A binder to this site on glyoxalase domain-containing protein 5 faces a mixed surface. Small, nonpolar helix side chains lie close to aromatic rings, charged groups and exposed loop backbone, and the problem is to cover the nonpolar parts without leaving polar groups buried and unpaired. The binder here is an antibody Fv. All structures and outcomes are inferred from computed predictions, not measured.

Target sequence: MIKRLDHLVLTVRDVQATCAFYTRYLQMELITFKGDRKALKFGQQKINLHQYGNEFEPKAHHPTPGSGDLCFITSEPIKLIQTRLESKGIRLEEGPVQRTGANGPILSIYFRDPDGNLLELSNEL

Starting Fv: VH: QITLKESGPTLVKPTQTLTLTCTVSGFSLTNVFINWIRQPPGKALEWLGVILFEEFNYYNAAFMSRLTITKDNSKNQVVLTMNNMDPVDTATYYCARGGGFGSRSPLKYWGQGTLVTVSS VL: DIQMTQSPSSLSASVGDRVTITCKASQDIKFLLAWYQQKPGKAPKLLIYDASKRQTGVPDRFSGSGYGTDFTFTISSLQPEDIATYFCQQYKSRTYTFGQGTKLEIK

Folding the sequences together gives this model.
Amino acid sequence: MIKRLDHLVLTVRDVQATCAFYTRYLQMELITFKGDRKALKFGQQKINLHQYGNEFEPKAHHPTPGSGDLCFITSEPIKLIQTRLESKGIRLEEGPVQRTGANGPILSIYFRDPDGNLLELSNEL
Amino acid sequence: QITLKESGPTLVKPTQTLTLTCTVSGFSLTNVFINWIRQPPGKALEWLGVILFEEFNYYNAAFMSRLTITKDNSKNQVVLTMNNMDPVDTATYYCARGGGFGSRSPLKYWGQGTLVTVSS
Amino acid sequence: DIQMTQSPSSLSASVGDRVTITCKASQDIKFLLAWYQQKPGKAPKLLIYDASKRQTGVPDRFSGSGYGTDFTFTISSLQPEDIATYFCQQYKSRTYTFGQGTKLEIK
Repeated sequence: MIKRLDHLVLTVRDVQATCAFYTRYLQMELITFKGDRKALKFGQQKINLHQYGNEFEPKAHHPTPGSGDLCFITSEPIKLIQTRLESKGIRLEEGPVQRTGANGPILSIYFRDPDGNLLELSNEL
Repeated sequence: QITLKESGPTLVKPTQTLTLTCTVSGFSLTNVFINWIRQPPGKALEWLGVILFEEFNYYNAAFMSRLTITKDNSKNQVVLTMNNMDPVDTATYYCARGGGFGSRSPLKYWGQGTLVTVSS
Repeated sequence: DIQMTQSPSSLSASVGDRVTITCKASQDIKFLLAWYQQKPGKAPKLLIYDASKRQTGVPDRFSGSGYGTDFTFTISSLQPEDIATYFCQQYKSRTYTFGQGTKLEIK
């Protein structure tokens, strides 16, 4: 029935700040659609952004900035990503550390975005 | 423990440039907005501006012609520079951040403030 | 800019009294409003955010309500340590604006 997640929505306190962060540190593609709506594309998926207090309808029952806990798989070695992020001033919350992914063990690093969403970047082991 | 502390001169002459430093500890500056706010004696707080990183900052339009905010993550410092000071700029100057992240949020953590007097 | 107007500018009340302070925005700010307590010579302390949510560690006697342009801050039973000036602040705009404050005195 279901093939994949097409997109998710993050509700954020400042859409422009989120766009700047995800393009700068996660190298996601910024997309503008329906005039002024913003999304962050990666692979075959995207994250749509809603401005907290002015969300597009229909919306989550409790749109809450900082409630996201997201894991992204990357083919780039995690140690190289860690070095690059730290050189740009990102402070890791945890890792590298082994975790359980959907398809087997993964090696992960963790940090926070501007709303405090937990971001995990991982290599499949 | 999250802390912010303002430092700089307490007396500035009219027309001079004010430079204030906000030194932080207990968190990374990289993913946190740092705001500058001032409070003239007996008056309402005035928001001056905010910085996330060098390419993303925003200033109050009333001050933007003479205001610059910069950030040095390696020194845990955010610097306010305000040109052409006038006696009406006498105020306590604060740096502050939200409890979460992003701008357009309430300000949970404040420095102690530093009084800057502008007089001859 | 969004202007914030507080009422009253000063207030005197007895310990145990219910205290109400109001704040009016010049345009619709939805729920994006905070209340602060400021004691003389100190930085503001956040009490209420998003109009009605109490910050962690803030006593239950402090509460807030409102949506749109009209907001209310309440101290249900005034305590001696509540002597301070109270401010509202909007953050719907990146250009934050603050109310002029309400000075609260005991007795």

Numbering is sequential along each chain. Binder residues carry the prefix VH or VL, and unprefixed residues belong to the target. Each round edits the baseline, the best design so far.

## Round 1: The three VH loops

VH N31L + VH E55D + VH F101G is expected to strengthen the complex and becomes the baseline. VH Leu31 trades a hydrogen bond to the Arg112 backbone for packing against Phe21, Ile90 and Asp113, while VH Asp55 keeps the salt bridge to Arg24. Removing the VH Phe101 ring gives up contact with Pro114, Asp115 and Gly116, and VH Gly102 loses its backbone bond to Pro114. New packing or a less crowded CDR-H3 could account for the gain, but the edits cannot be separated.

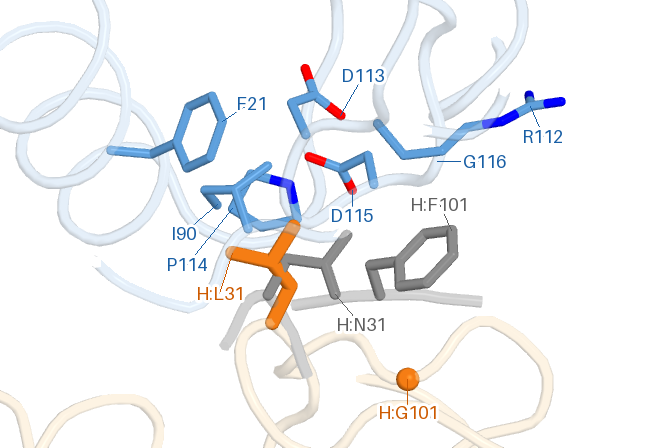
VH N31L and VH F101G, with old side chains in gray, new ones in orange, and target residues including Phe21, Ile90 and Pro114 in blue. Dashes in these pictures mark polar contacts in a single prediction; the discussion ignores those that don't recur across predictions.

## Round 2: A methionine and two tyrosines

For VH T30M + VH R104Y + VL D50Y, the predicted consequence is a loss in binding. VH Met30 reaches Tyr25 and Ile90 but forfeits threonine's hydrogen bond to the Gly89 backbone. VH Tyr104 lies against Asp14, abandoning the backbone bond to Arg13 and the contact with Gln51, while VL Tyr50 still bonds to Tyr52. The added packing may not repay the lost hydrogen bonds.

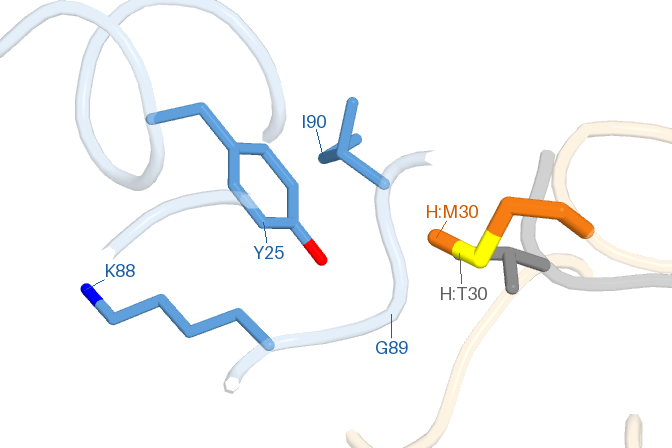
VH T30M beside target Tyr25, Lys88, Gly89 and Ile90.

## Round 3: Around Ala17 and Pro114

Set against the baseline, VH F33I + VH G102L + VL R94H is inferior in modelled binding. VH Ile33 loses the ring's contact with Ala17, and VL His94 keeps neither arginine's salt bridge to Asp14 nor its hydrogen bond to Gln16. VH Leu102 gains packing and a backbone bond at Pro114, but elsewhere the Arg24 salt bridge opens. The losses are too scattered to blame on one edit.

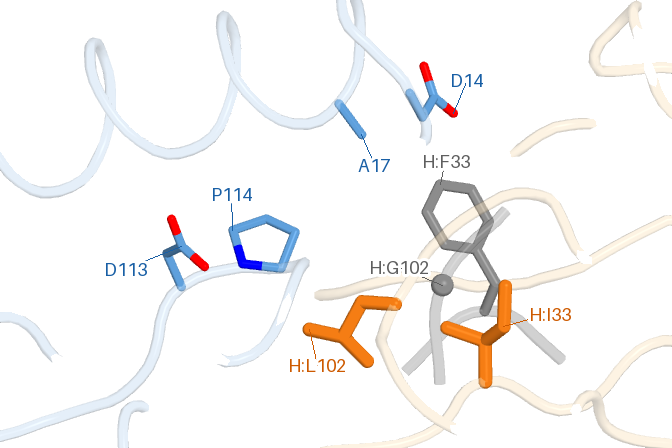
VH G102L and VH F33I with target Asp14, Ala17, Asp113 and Pro114.

## Round 4: Leucine at VH 33

The VH F33L edit seems to hurt predicted binding. Leucine fails to hold the contact with Ala17, and the VH Leu31 contact with Asp113 and the VH Arg104 backbone bond to Arg13 also disappear. This lone edit suggests that being hydrophobic is not enough: alanine projects so little from its helix that covering it may take the reach of a ring.

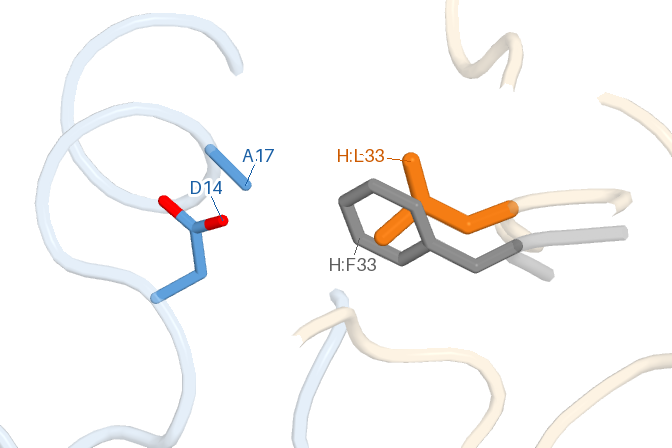
VH F33L near target Asp14 and Ala17.

## Round 5: Two amides and an isoleucine

The computed verdict on VH L31N + VH L52I + VL R94N is little change, so the baseline stays. VH Asn31 hydrogen bonds to the backbone of Arg112 and Asp113, and VH Ile52 settles against Ala17, which leucine only grazes. VL Asn94 gives up arginine's links to Asp14 and Gln16. These effects may cancel, or each may be small.

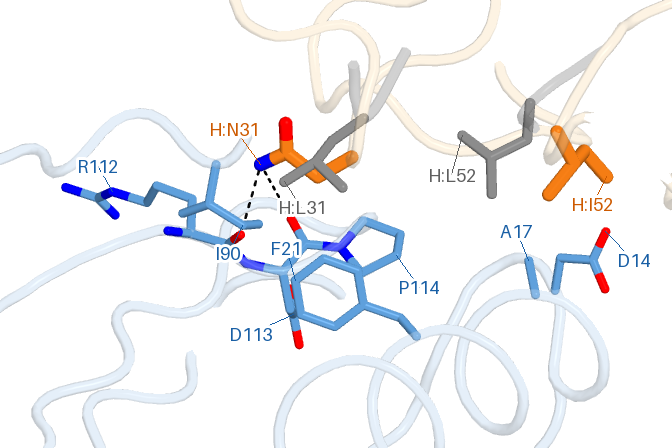
VH L31N and VH L52I among target Ala17, Phe21, Ile90, Arg112 and Asp113.

## Round 6: VH 33 and two basic VL residues

The set VH F33I + VL K30T + VL R94K underperforms the baseline in the prediction. VL Thr30 adds a hydrogen bond to the Gly53 backbone, and VL Lys94 holds Gln16 but, despite its charge, not Asp14. VH Ile33 again leaves Ala17, and the Arg24 salt bridge again opens. Given round 4, the missing ring is a likely contributor.

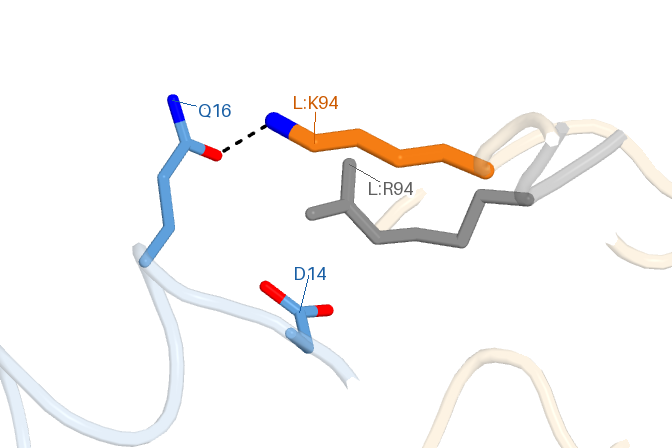
VL R94K with target Asp14 and Gln16.

## Round 7: Glycine at VH 103

VH S103G is expected to strengthen the complex and is carried forward. Serine touches Asp14 and hydrogen bonds to it, whereas glycine merely brushes Arg13, so the contacts do not explain the gain. Glycine may let the loop adopt a more comfortable backbone shape. In general, an interface hydrogen bond need not be a net benefit, because both partners give up water to form it.

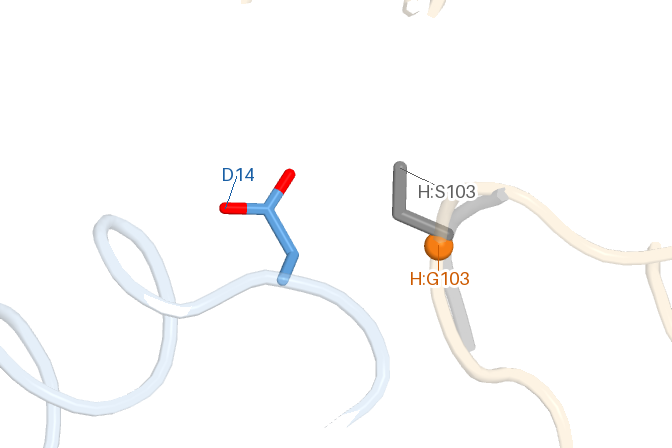
VH S103G beside target Asp14.

## Round 8: Facing the helix, Arg13 and Tyr52

For VH F56L + VH S105Q + VL K53Y, the predicted consequence is a large loss in binding. VH Phe56 spreads across Gln16, Ala17 and Ala20, while leucine only just reaches Ala20. VH Gln105 gains packing against Arg13, and VL Tyr53 loses lysine's faint contact with Tyr52. Uncovering the helix is the most plausible cause, though it is not tested alone, and new CDR-H3 backbone bonds do not rescue the variant.

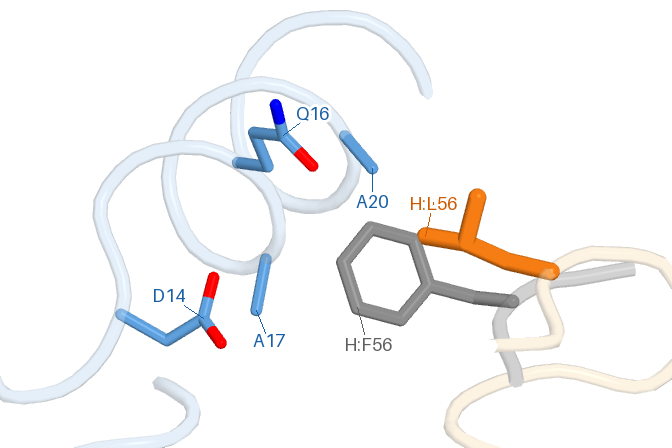
VH F56L with target Asp14, Gln16, Ala17 and Ala20.

## Round 9: Redistributing aromatic rings

Compared with the baseline, VH F33M + VL F31M + VL D50Y is far inferior in predicted binding. In the baseline, VH Phe33 covers Asp14 and Ala17, VL Phe31 rests on Tyr52 and Gly53, and VL Asp50 bonds to Tyr52. The variant cannot be placed reliably, so its contacts are unknown. Exchanging two rigid rings for flexible chains may loosen both patches at once.

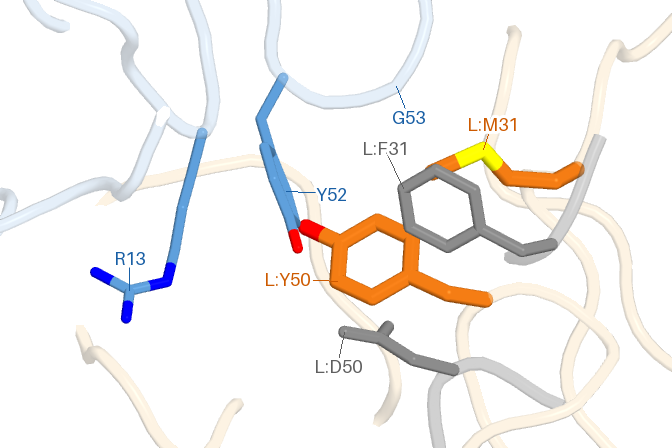
VL F31M and VL D50Y with target Arg13, Tyr52 and Gly53.

## Round 10: A ring, a proline and an amide

The combination VH L31F + VH G103P + VL R94N seems to hurt modelled binding. VH Phe31 keeps Ile90 but shifts from Phe21 and Asp113 to Arg91, Phe111 and Arg112. VH Pro103 meets Asp14, VL Asn94 drops the bond to Gln16, and VH Phe33 slips off Ala17. Either the bulkier ring or the stiffer loop could be disturbing the fit.

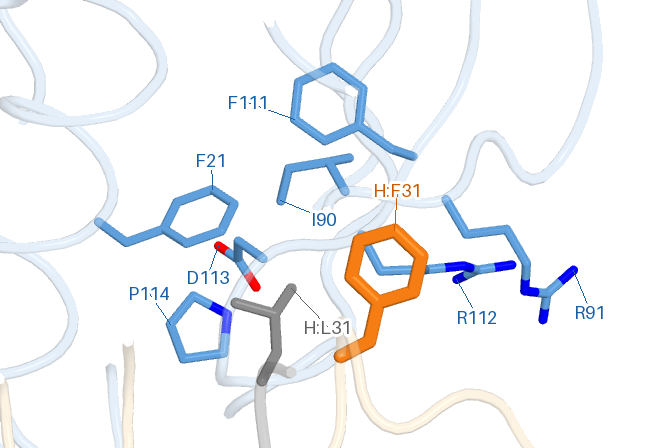
VH L31F among target Phe21, Ile90, Arg91, Phe111 and Arg112.

## Round 11: Aspartate at VH 106

VH P106D is computed to be roughly neutral and is not kept. Proline only grazes Arg13, and aspartate finds no lasting partner despite that nearby positive charge. VH Tyr58 gains a hydrogen bond to Asp14, perhaps offset by repulsion as VH Arg104 approaches Arg13.

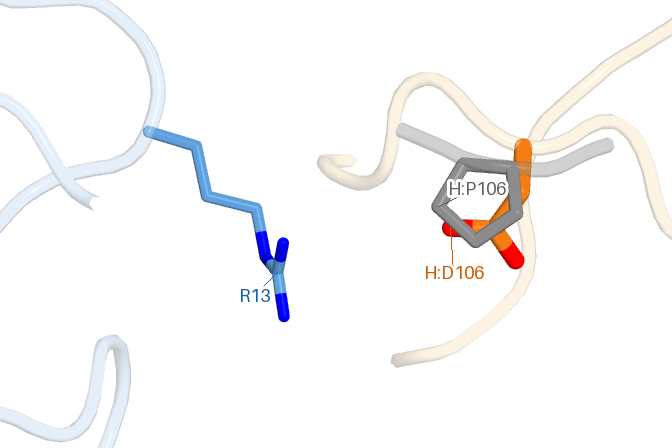
VH P106D near target Arg13.

## Round 12: CDR-H1 and CDR-L2

The set VH T30R + VH F33I + VL D50Q falls far below the baseline in predicted binding. It replaces the hydrogen bond partners of Gly89 and Tyr52, along with the ring over Ala17. No trustworthy arrangement of the complex emerges, so the damage cannot be traced, although it agrees with the earlier replacements of VH Phe33.

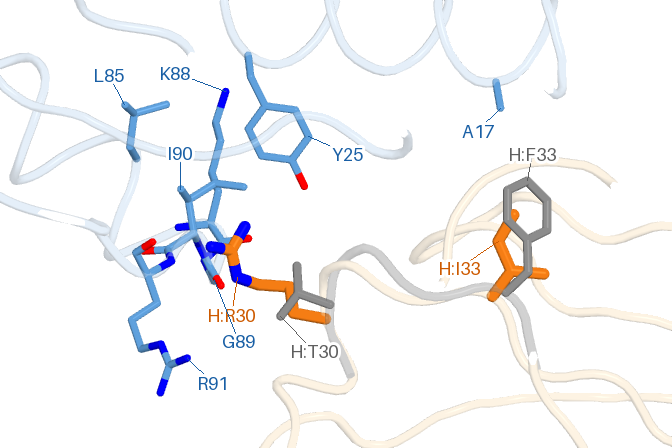
VH T30R and VH F33I, laid onto the baseline's pose, near target Ala17, Tyr25, Gly89 and Ile90.

## Round 13: Two amides and a glutamate

VH L31N + VH D55E + VL R94N is expected to strengthen the complex and becomes the baseline. VH Asn31 exchanges leucine's packing for a hydrogen bond to the Arg112 backbone. VH Glu55 only skims Arg24, without the salt bridge, and VL Asn94 loses the bond to Gln16. Meanwhile VH Tyr58 packs against Asp14 and hydrogen bonds to it.

The contacts alone do not settle the cause, since VH Tyr58 also engages Asp14 in variants that fare worse. Both asparagines appear in the neutral round 5, which suggests that the third edit or the surrounding sequence matters.

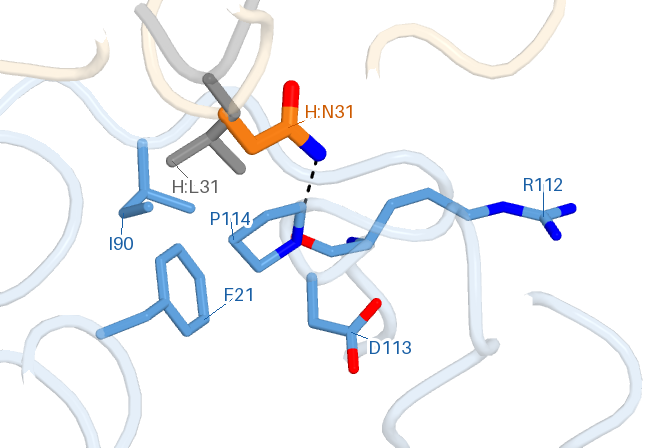
VH L31N with target Phe21, Ile90, Arg112, Asp113 and Pro114.

## Round 14: The interface rim

For VH S28D + VH E54W + VH P106Y, the computed consequence is a large loss in binding. Little changes locally: VH Asp28 moves against Arg91, VH Trp54 is as unengaged as the glutamate it replaces, and VH Tyr106, like proline, just brushes Arg13. Elsewhere, VH Phe53 loses Arg24, and VH Arg104 leaves Arg13 and Gln51 for a salt bridge with Asp14. The two large rings may act indirectly, by displacing their neighbors.

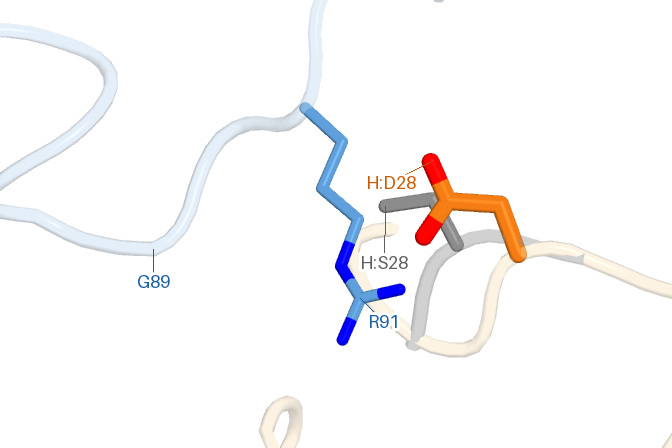
VH S28D beside target Gly89 and Arg91.

## Round 15: Charges in CDR-H3

Set against the baseline, VH G100E + VH S105R + VL Q55A is far inferior in modelled binding. Beforehand, VH Gly100 lightly touches Pro114, VH Ser105 lightly touches Arg13, and VL Gln55 has no stable contact. The variant's placement is too uncertain to interpret. Crowding at the glycine and repulsion between VH Arg105 and Arg13 are possible reasons.

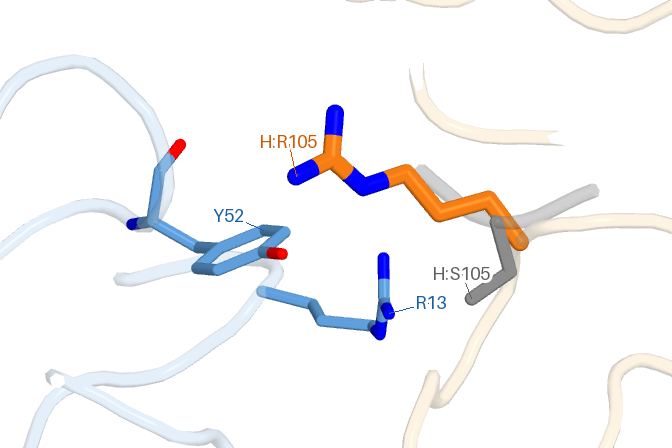
VH S105R, superimposed on the baseline's pose, near target Arg13 and Tyr52.

## Round 16: Two leucines and a tyrosine

The combination VH T30L + VH F56L + VH G102Y seems to hurt predicted binding severely. It removes the hydroxyl that bonds to Gly89, the ring spanning Gln16, Ala17 and Ala20, and the glycine whose backbone pairs with Pro114. With no dependable model of the new complex, the cause stays open, but both variants carrying VH F56L suffer large losses.

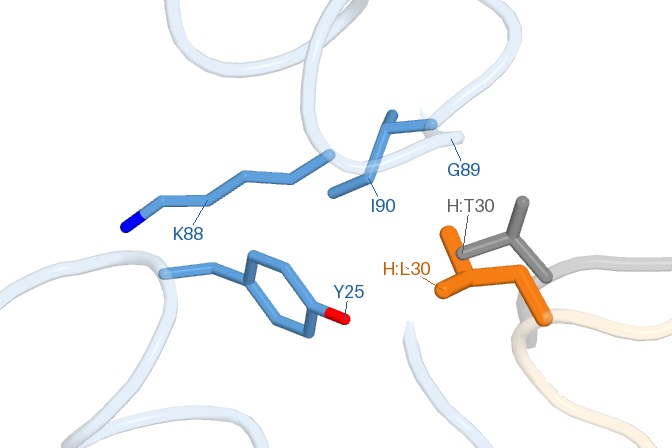
VH T30L, placed on the baseline's pose, beside target Tyr25, Lys88, Gly89 and Ile90.

## What the target wants

The best design is that of round 13, whose predicted binding is far better than the start's and whose interface is modelled with confidence. Because VH 31 and VH 55 return to their starting residues, its net edits are VH F101G + VH S103G + VL R94N.

Final Fv: VH: QITLKESGPTLVKPTQTLTLTCTVSGFSLTNVFINWIRQPPGKALEWLGVILFEEFNYYNAAFMSRLTITKDNSKNQVVLTMNNMDPVDTATYYCARGGGGGGRSPLKYWGQGTLVTVSS VL: DIQMTQSPSSLSASVGDRVTITCKASQDIKFLLAWYQQKPGKAPKLLIYDASKRQTGVPDRFSGSGYGTDFTFTISSLQPEDIATYFCQQYKSNTYTFGQGTKLEIK

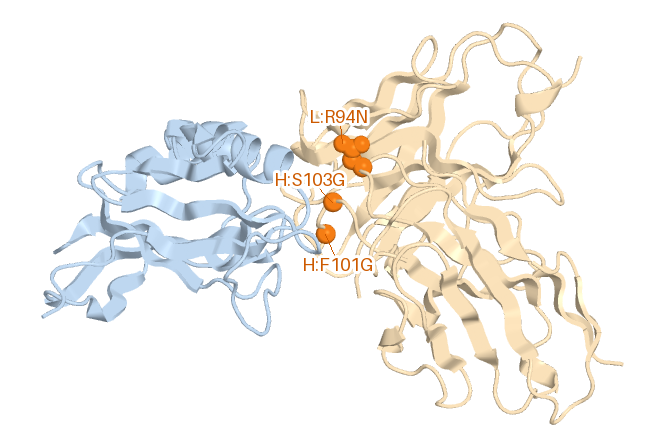
The final complex, with the target in pale blue, the binder in pale orange, and side chains that differ from the start as orange spheres.

The predictions favor aromatic cover for the target helix: VH Phe33 on Ala17, VH Phe56 across Gln16, Ala17 and Ala20, and VH Phe53 against Ala20, Arg24 and Tyr25. Of these, only VH Phe33 is tested alone. VH Leu52 adds nonpolar packing between Ala17 and Pro114, and a second patch forms around Tyr52, where VL Phe31 and VL Leu32 pack and VL Asp50 supplies a hydrogen bond.

Around these patches, the favored design pairs compact polar side chains with target backbone, VH Thr30 with Gly89 and VH Asn31 with Arg112, although leucine is also accommodated at VH 31. VH Tyr58 bonds to Asp14 and Gln16. CDR-H3 fares best rich in glycine, with backbone bonds from VH Gly102 to Pro114 and from VH Arg104 to Arg13. Salt bridges from VH 55 and VL 94 appear dispensable.

The predictions argue against aliphatic replacements for VH Phe33. On the weaker evidence of combined edits, they also disfavor leucine at VH 56, replacing VH Thr30 or VL Asp50, and adding bulk at the CDR-H3 glycines or large rings at the rim.